Biochemist: What is the target, and where does the binder sit?

Structural biologist: It is a bacterial large polyvalent protein-associated domain-containing protein, possibly just one domain of it. The binder, a nanobody, covers several helices and two loop regions, one near the target's N terminus. Every structure and binding outcome here is a computed prediction, not a measurement.

Biochemist: The target sequence is: MDEDIFGKKDNSFNYQMLSRLKQDCNYFLGNGNRSERSLWAGSVDGQIAEMKSLWEQFSEDEKPEWLTYEEILDYEKKMKQDELKEEDK

The starting nanobody is: QVQLQESGGGLVQPGGSLRLSCAASGLGSTVVAVGWFRQAPGKEREFVAMISLVTDRTDYADSVKGRFTISRDNGKNTVYLQMDSLKPEDTAVYYCAARDFNSFGVYNADAYTSWGQGTQVTVSS

Modelled complex:
């Protein structure tokens, strides 16, 4: 019978997906040597956009304890390699 | 196993429009994105557009931004590619593809685990 592959993912799936997105960021910043091809989205901008969107989909009482929005913003800063202002010289 | 079937291809004049459909059936909720790729004769398959099934985020190749729009209809398990302002260089076989949770890279064809058979789009000058 037809599967609804476009149907709503449940919270369990979404936690796993968000965890995978986070793990990709950690790998990128560490042993992945900043290679975008190790990221689910294939780019830093896409990775961060997907994490923000997915995080925001959780209701307030269902946000994961292991990832705050501030931490997503910190990933964004570290991963973009935009030169920090003190490094612009 | 996810099965994908494209439709809506055909012959169209430059400046015209086509709407491609990608109907999905089969197994599993592990599909997290659907993409469109195209391949002209003698060229490598290239990325056209994608939609995240988790967040509805979309992305496009630079060559089609502003002309093509990807969307989906959850009630029909169908992803669409609206192609406007078509050019002769858009002539290609268009493939839809589905991406599993465990793949890397959204723009790389290797990240997509299931593929349709393709539908021909010909823009005659």

Numbering runs sequentially along each chain, without an antibody scheme. What happens with N102D and N108R, both in CDR3?

Structural biologist: The design scores above the start and becomes the parent sequence. Neither asparagine had a steady contact. Now the binder's Asp102 grazes target Arg20, while its Arg108 lies near the like-charged target Arg37. Contacts with the target's N-terminal loop also shift, so neither replacement can take the credit alone.

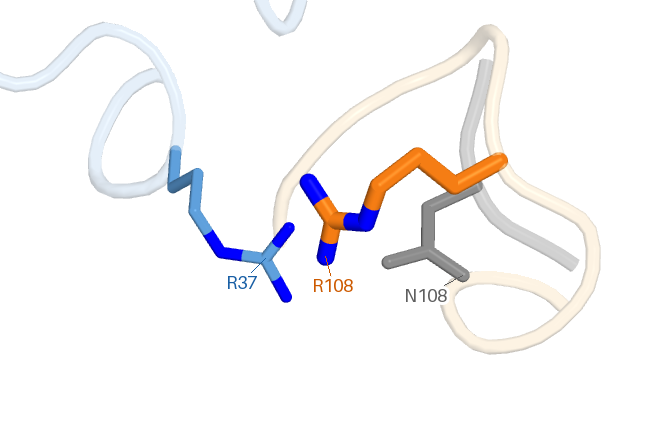
N108R beside target Arg37, with the old side chain gray, the new one orange and target residues blue. The close-ups each come from a single predicted structure, whose polar contacts are dashed; a bond that most other predictions lack is treated as absent in the text.

Biochemist: What about R99L, also in CDR3?

Structural biologist: Predicted affinity increases, and Leu99 joins the parent sequence. Arg99 lay against target Trp40 and hydrogen-bonded to its backbone, but was close to target Arg20. Leucine keeps the Trp40 contact, and the binder's Phe104 and Tyr107 gain contacts with target Leu39 and Ala41. Relief of charge repulsion plausibly outweighs the lost bond.

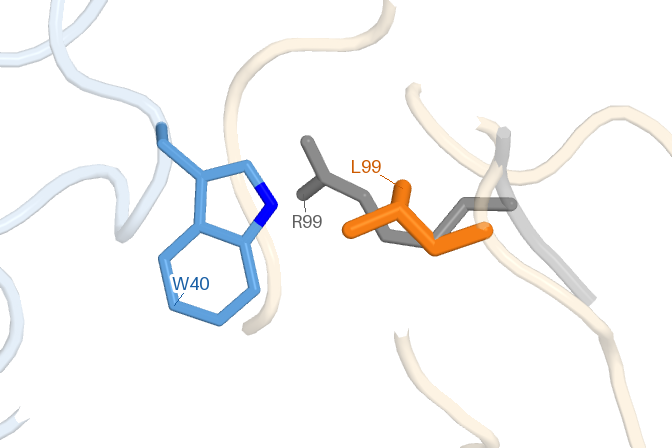
R99L beside target Trp40.

Biochemist: How does F104R fare, further along that loop?

Structural biologist: It scores about level, so the parent sequence stays. Phe104 rested on target Arg20, Asp24, Ser38 and Leu39. Arginine forms a salt bridge with Asp24 and a hydrogen bond to the Ser38 backbone, but approaches Arg20, and binder Gly105 loses its backbone bond to Leu39. Gains and costs may cancel.

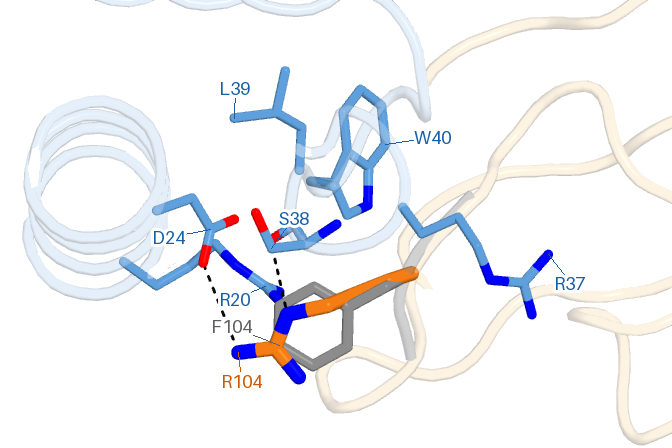
F104R among target Arg20, Asp24, Ser38 and Leu39.

Biochemist: And F104Y together with G28P in CDR1?

Structural biologist: Predicted affinity is essentially unchanged, and neither is kept. Tyrosine retains target Asp24 and Ser38 but lets go of Arg20 and Leu39. Proline lacks the backbone hydrogen bond that Gly28 made to target Glu3. Those particular contacts appear dispensable.

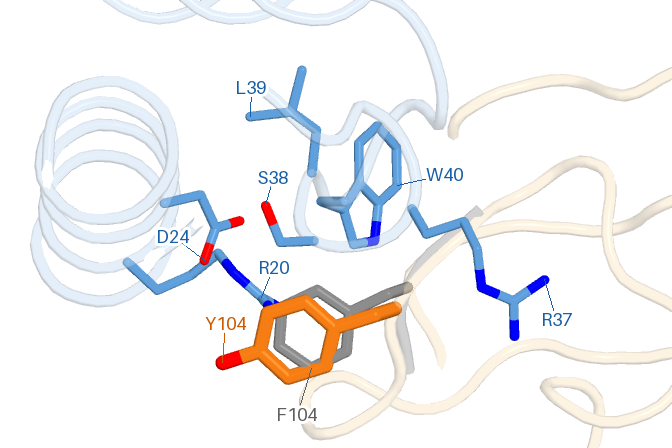
F104Y near target Arg20, Asp24, Ser38 and Leu39.

Biochemist: What does Y107N do in CDR3?

Structural biologist: This design scores above the parent sequence and takes its place. Tyr107 touched target Ala41, whereas asparagine meets Gly42. A smaller polar side chain may fit this loop more comfortably, but the contacts don't clearly explain the gain, since others to target Glu3 and Arg20 disappear.

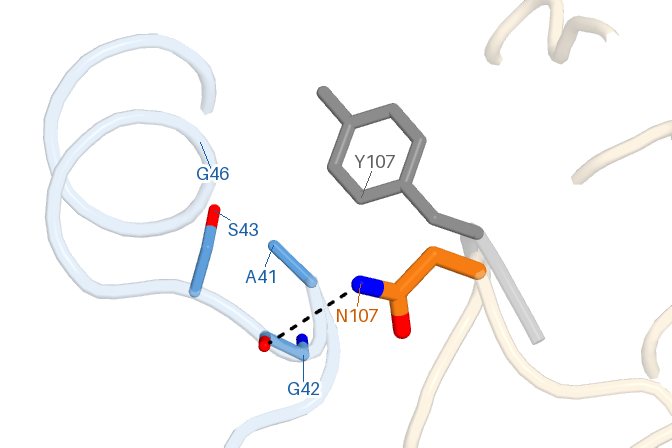
Y107N beside target Ala41 and Gly42.

Biochemist: Suppose CDR3 takes S103G and D110E.

Structural biologist: The pair scores much the same and is not carried forward. Binder residue 103 bonds to target Arg20 through its backbone, which glycine can still do. Glu110 loses the salt bridge that Asp110 made with target Arg37, with no evident net cost.

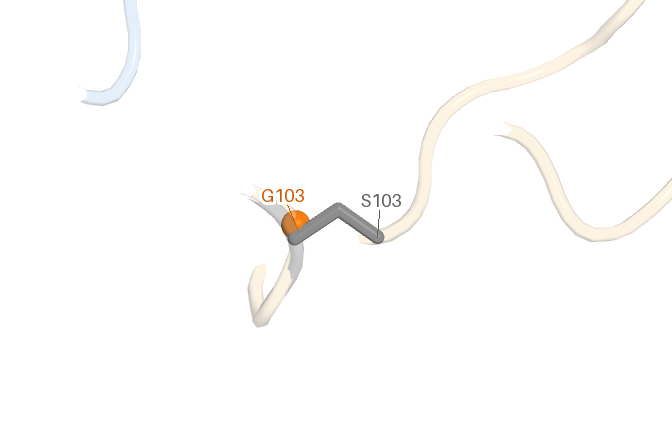
S103G, with no target residue close enough to be drawn.

Biochemist: What about T30D in CDR1?

Structural biologist: Predicted affinity holds steady, and Thr30 stays. Threonine and aspartate both only brush target Phe13, so the new charge probably has little to interact with.

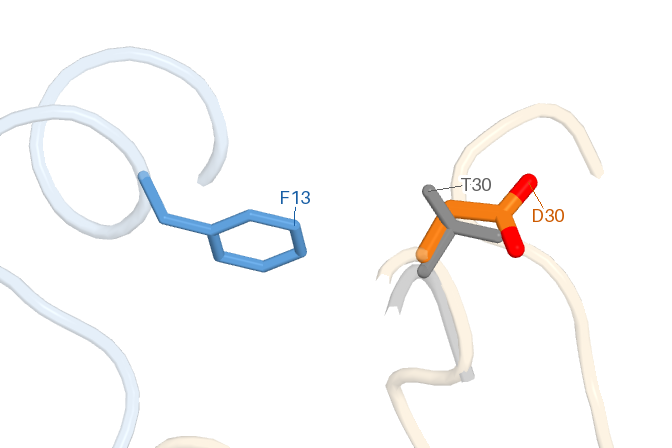
T30D near target Phe13.

Biochemist: And D102V, back in CDR3?

Structural biologist: It scores on a par with the parent sequence, which keeps Asp102. Valine skims target Arg20 just as aspartate did. That suggests a negative charge is unnecessary here, despite the nearby arginine.

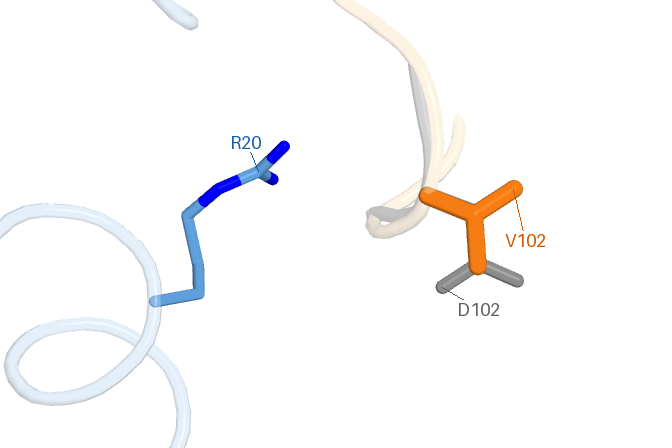
D102V near target Arg20.

Biochemist: How do S52F and R57K fare in CDR2?

Structural biologist: Predicted affinity decreases sharply, so both are dropped. Ser52 hydrogen-bonded to target Glu50. Phenylalanine cannot, and instead presses against target Met17, Trp40 and Glu50. Lys57 touches target Ala49 and Glu50 as arginine did, while binder Thr55 loses its packing against Glu50. A ring crowding a polar contact is a plausible cause, though the two replacements aren't separated.

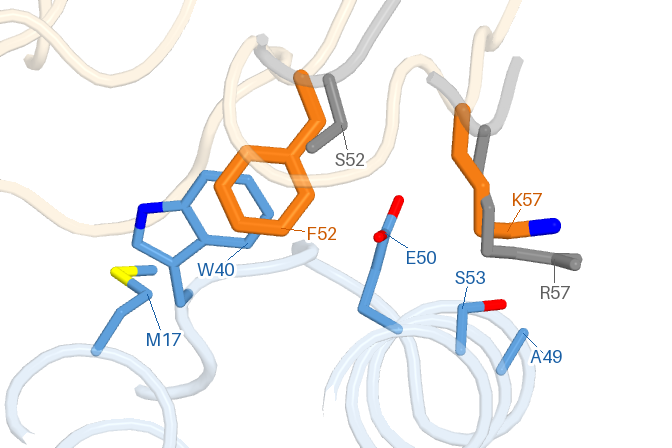
S52F and R57K near target Met17, Trp40, Ala49 and Glu50.

Biochemist: What about T30F in CDR1 with T55R in CDR2?

Structural biologist: This design scores far below the parent sequence and is set aside. Thr55 hydrogen-bonded to target Glu50 and nestled against Glu50, Ser53 and Leu54. Arginine gives all that up and reaches target Gln57 instead. Phe30 makes only glancing contact, now with target Lys9. The lost threonine contacts look the likelier cause, but this pair cannot establish that.

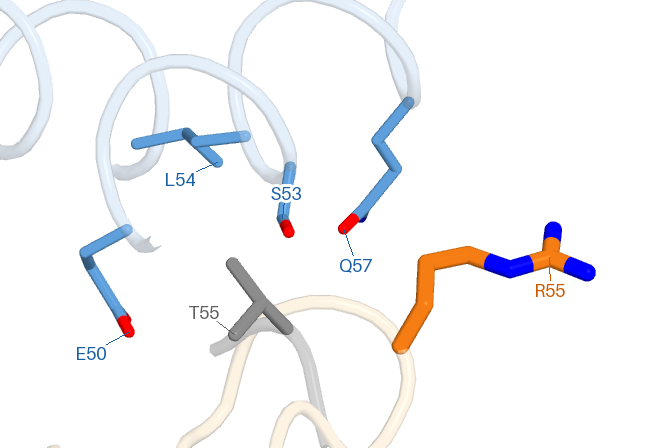
T55R near target Glu50, Ser53, Leu54 and Gln57.

Biochemist: And T55I alone?

Structural biologist: Predicted affinity decreases steeply, so Thr55 remains. Isoleucine is branched like threonine and touches the same target residues, but has no hydroxyl for Glu50. Binder Val54 also loses its backbone bond to target Gln57. I infer that this spot needs a compact hydrogen-bond donor, and that hydrophobic contact is no substitute.

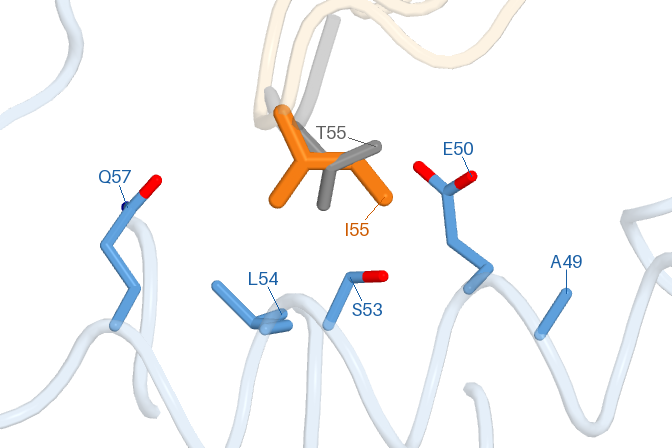
T55I against target Glu50, Ser53 and Leu54.

Biochemist: What happens with R57H in the same loop?

Structural biologist: It scores below the parent sequence and is not kept. Arg57 lay along target Ala49 and Glu50, which the shorter histidine hardly reaches. Histidine is also mostly uncharged, so it probably complements the glutamate less well.

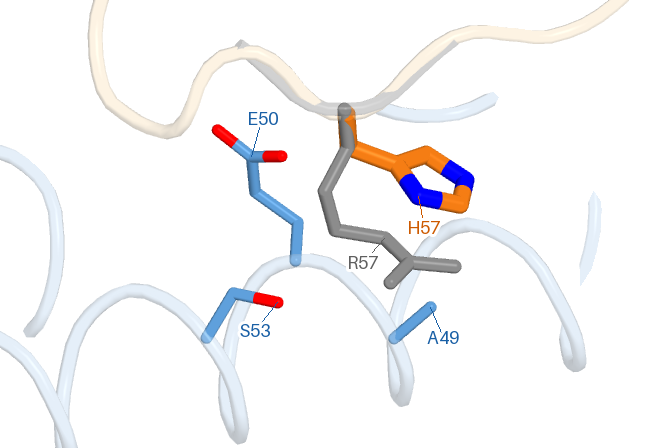
R57H near target Ala49 and Glu50.

Biochemist: How about S52G in CDR2 with V106T in CDR3?

Structural biologist: Predicted affinity decreases, and the parent sequence stands. Glycine loses the serine's hydrogen bond to target Glu50. Thr106 preserves valine's backbone bond and side-chain contact with target Trp40, and trades packing against Ala41 for a bond to its backbone. Either could contribute, although both designs that remove Ser52 lose its Glu50 bond and score lower.

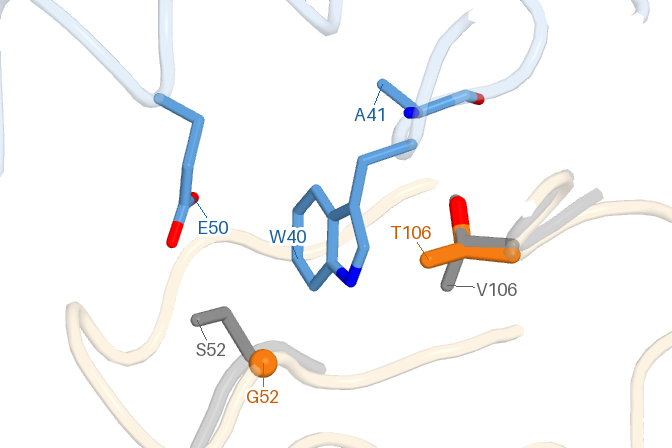
S52G and V106T with target Trp40, Ala41 and Glu50.

Biochemist: What does G105R do in CDR3?

Structural biologist: The design scores below the parent sequence, so glycine stays. Gly105 made backbone-to-backbone hydrogen bonds with target Leu39 and Trp40. Arginine loses them and lies against the like-charged target Arg37, while binder Phe104 loses its hold on target Asp24, Ser38 and Leu39. Having no side chain probably lets the two backbones meet.

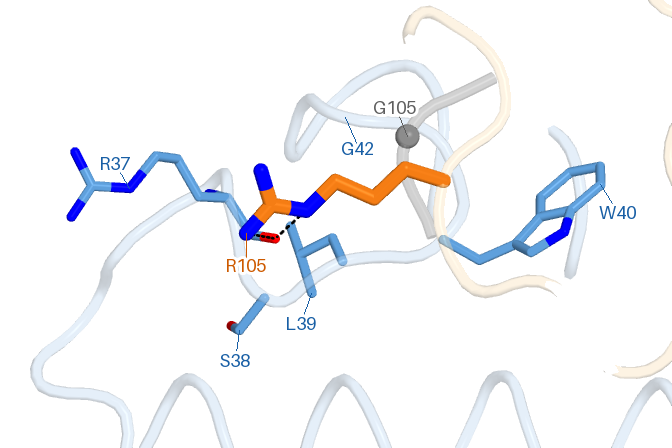
G105R near target Arg37, Leu39 and Trp40.

Biochemist: And R57Y in CDR2?

Structural biologist: Predicted affinity decreases, and Arg57 is retained. Tyrosine rests on target Gly46 and Ala49 but gives up Glu50. As with histidine, a ring seems a poor substitute for a long, positive side chain beside that acid.

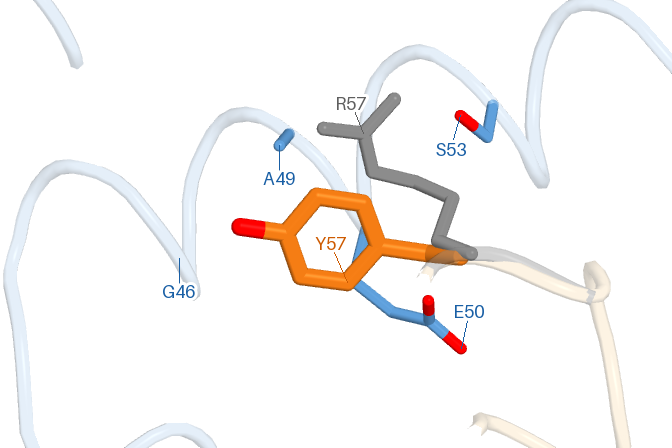
R57Y near target Gly46, Ala49 and Glu50.

Biochemist: What about L99P in CDR3?

Structural biologist: It scores about the same, and Leu99 stays. Proline loses leucine's contact with target Trp40, while CDR1 gains contacts with target Phe6, Lys9 and Phe13. This fits the idea that leucine's advantage comes more from removing arginine than from touching Trp40.

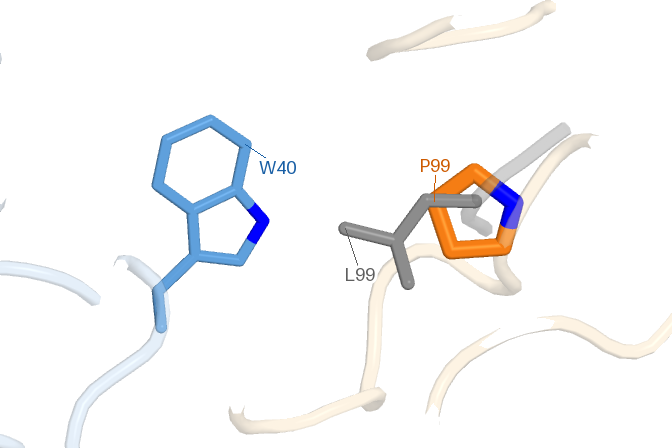
L99P near target Trp40.

Biochemist: And G28R in CDR1?

Structural biologist: Predicted affinity shows no real change, so it is not adopted. Gly28 lightly touched target Glu3, Ile5 and Lys9. Arginine finds no steady partner, even with that glutamate nearby.

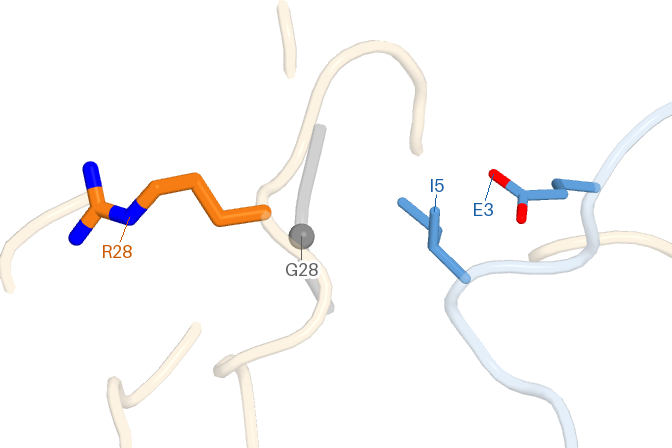
G28R near target Glu3 and Ile5.

Biochemist: Which design is best overall?

Structural biologist: The one carrying R99L, N102D, Y107N and N108R, all in CDR3. It scores far above the start, and its interface is predicted with confidence.

Its sequence is: QVQLQESGGGLVQPGGSLRLSCAASGLGSTVVAVGWFRQAPGKEREFVAMISLVTDRTDYADSVKGRFTISRDNGKNTVYLQMDSLKPEDTAVYYCAALDFDSFGVNRADAYTSWGQGTQVTVSS

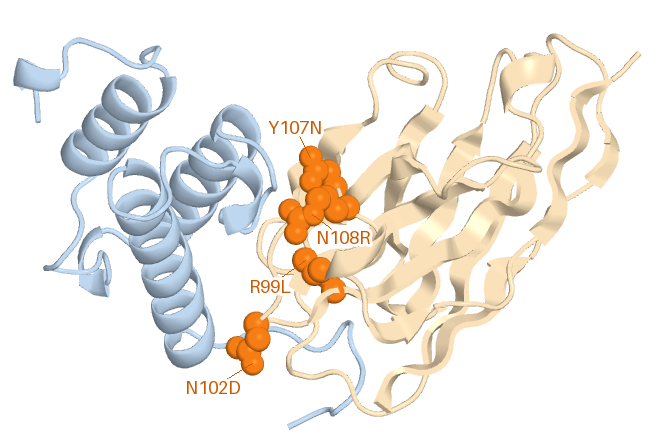
The final complex, with the target pale blue, the binder pale orange and side chains that differ from the start as orange spheres.

Biochemist: So what does this target want from a binder?

Structural biologist: The predictions favor small hydroxyl side chains facing target Glu50: Thr55 most clearly, and probably Ser52, with the long, positive Arg57 alongside. In CDR3 they favor Gly105, whose backbone, with that of Val106, pairs with the target's Leu39 and Trp40 loop. Position 99 does better uncharged, and position 107 with asparagine rather than tyrosine.

The modelled interface also has hydrophobic contacts that no replacement probes directly: binder Val32 and Phe101 against target Phe13 and Met17, and binder Ala24, Leu53 and Val79 around target Phe6. Binder positions 28, 30, 102, 103, 104 and 110 each tolerate at least one alternative.

The predictions argue against losing the hydroxyls at 52 and 55, putting a ring at 57, or placing arginine at 99 or 105, close to the target's own arginines. That is no blanket ban on like charges, since binder Arg108 sits beside target Arg37 and hydrogen-bonds to its backbone in the best-scoring design.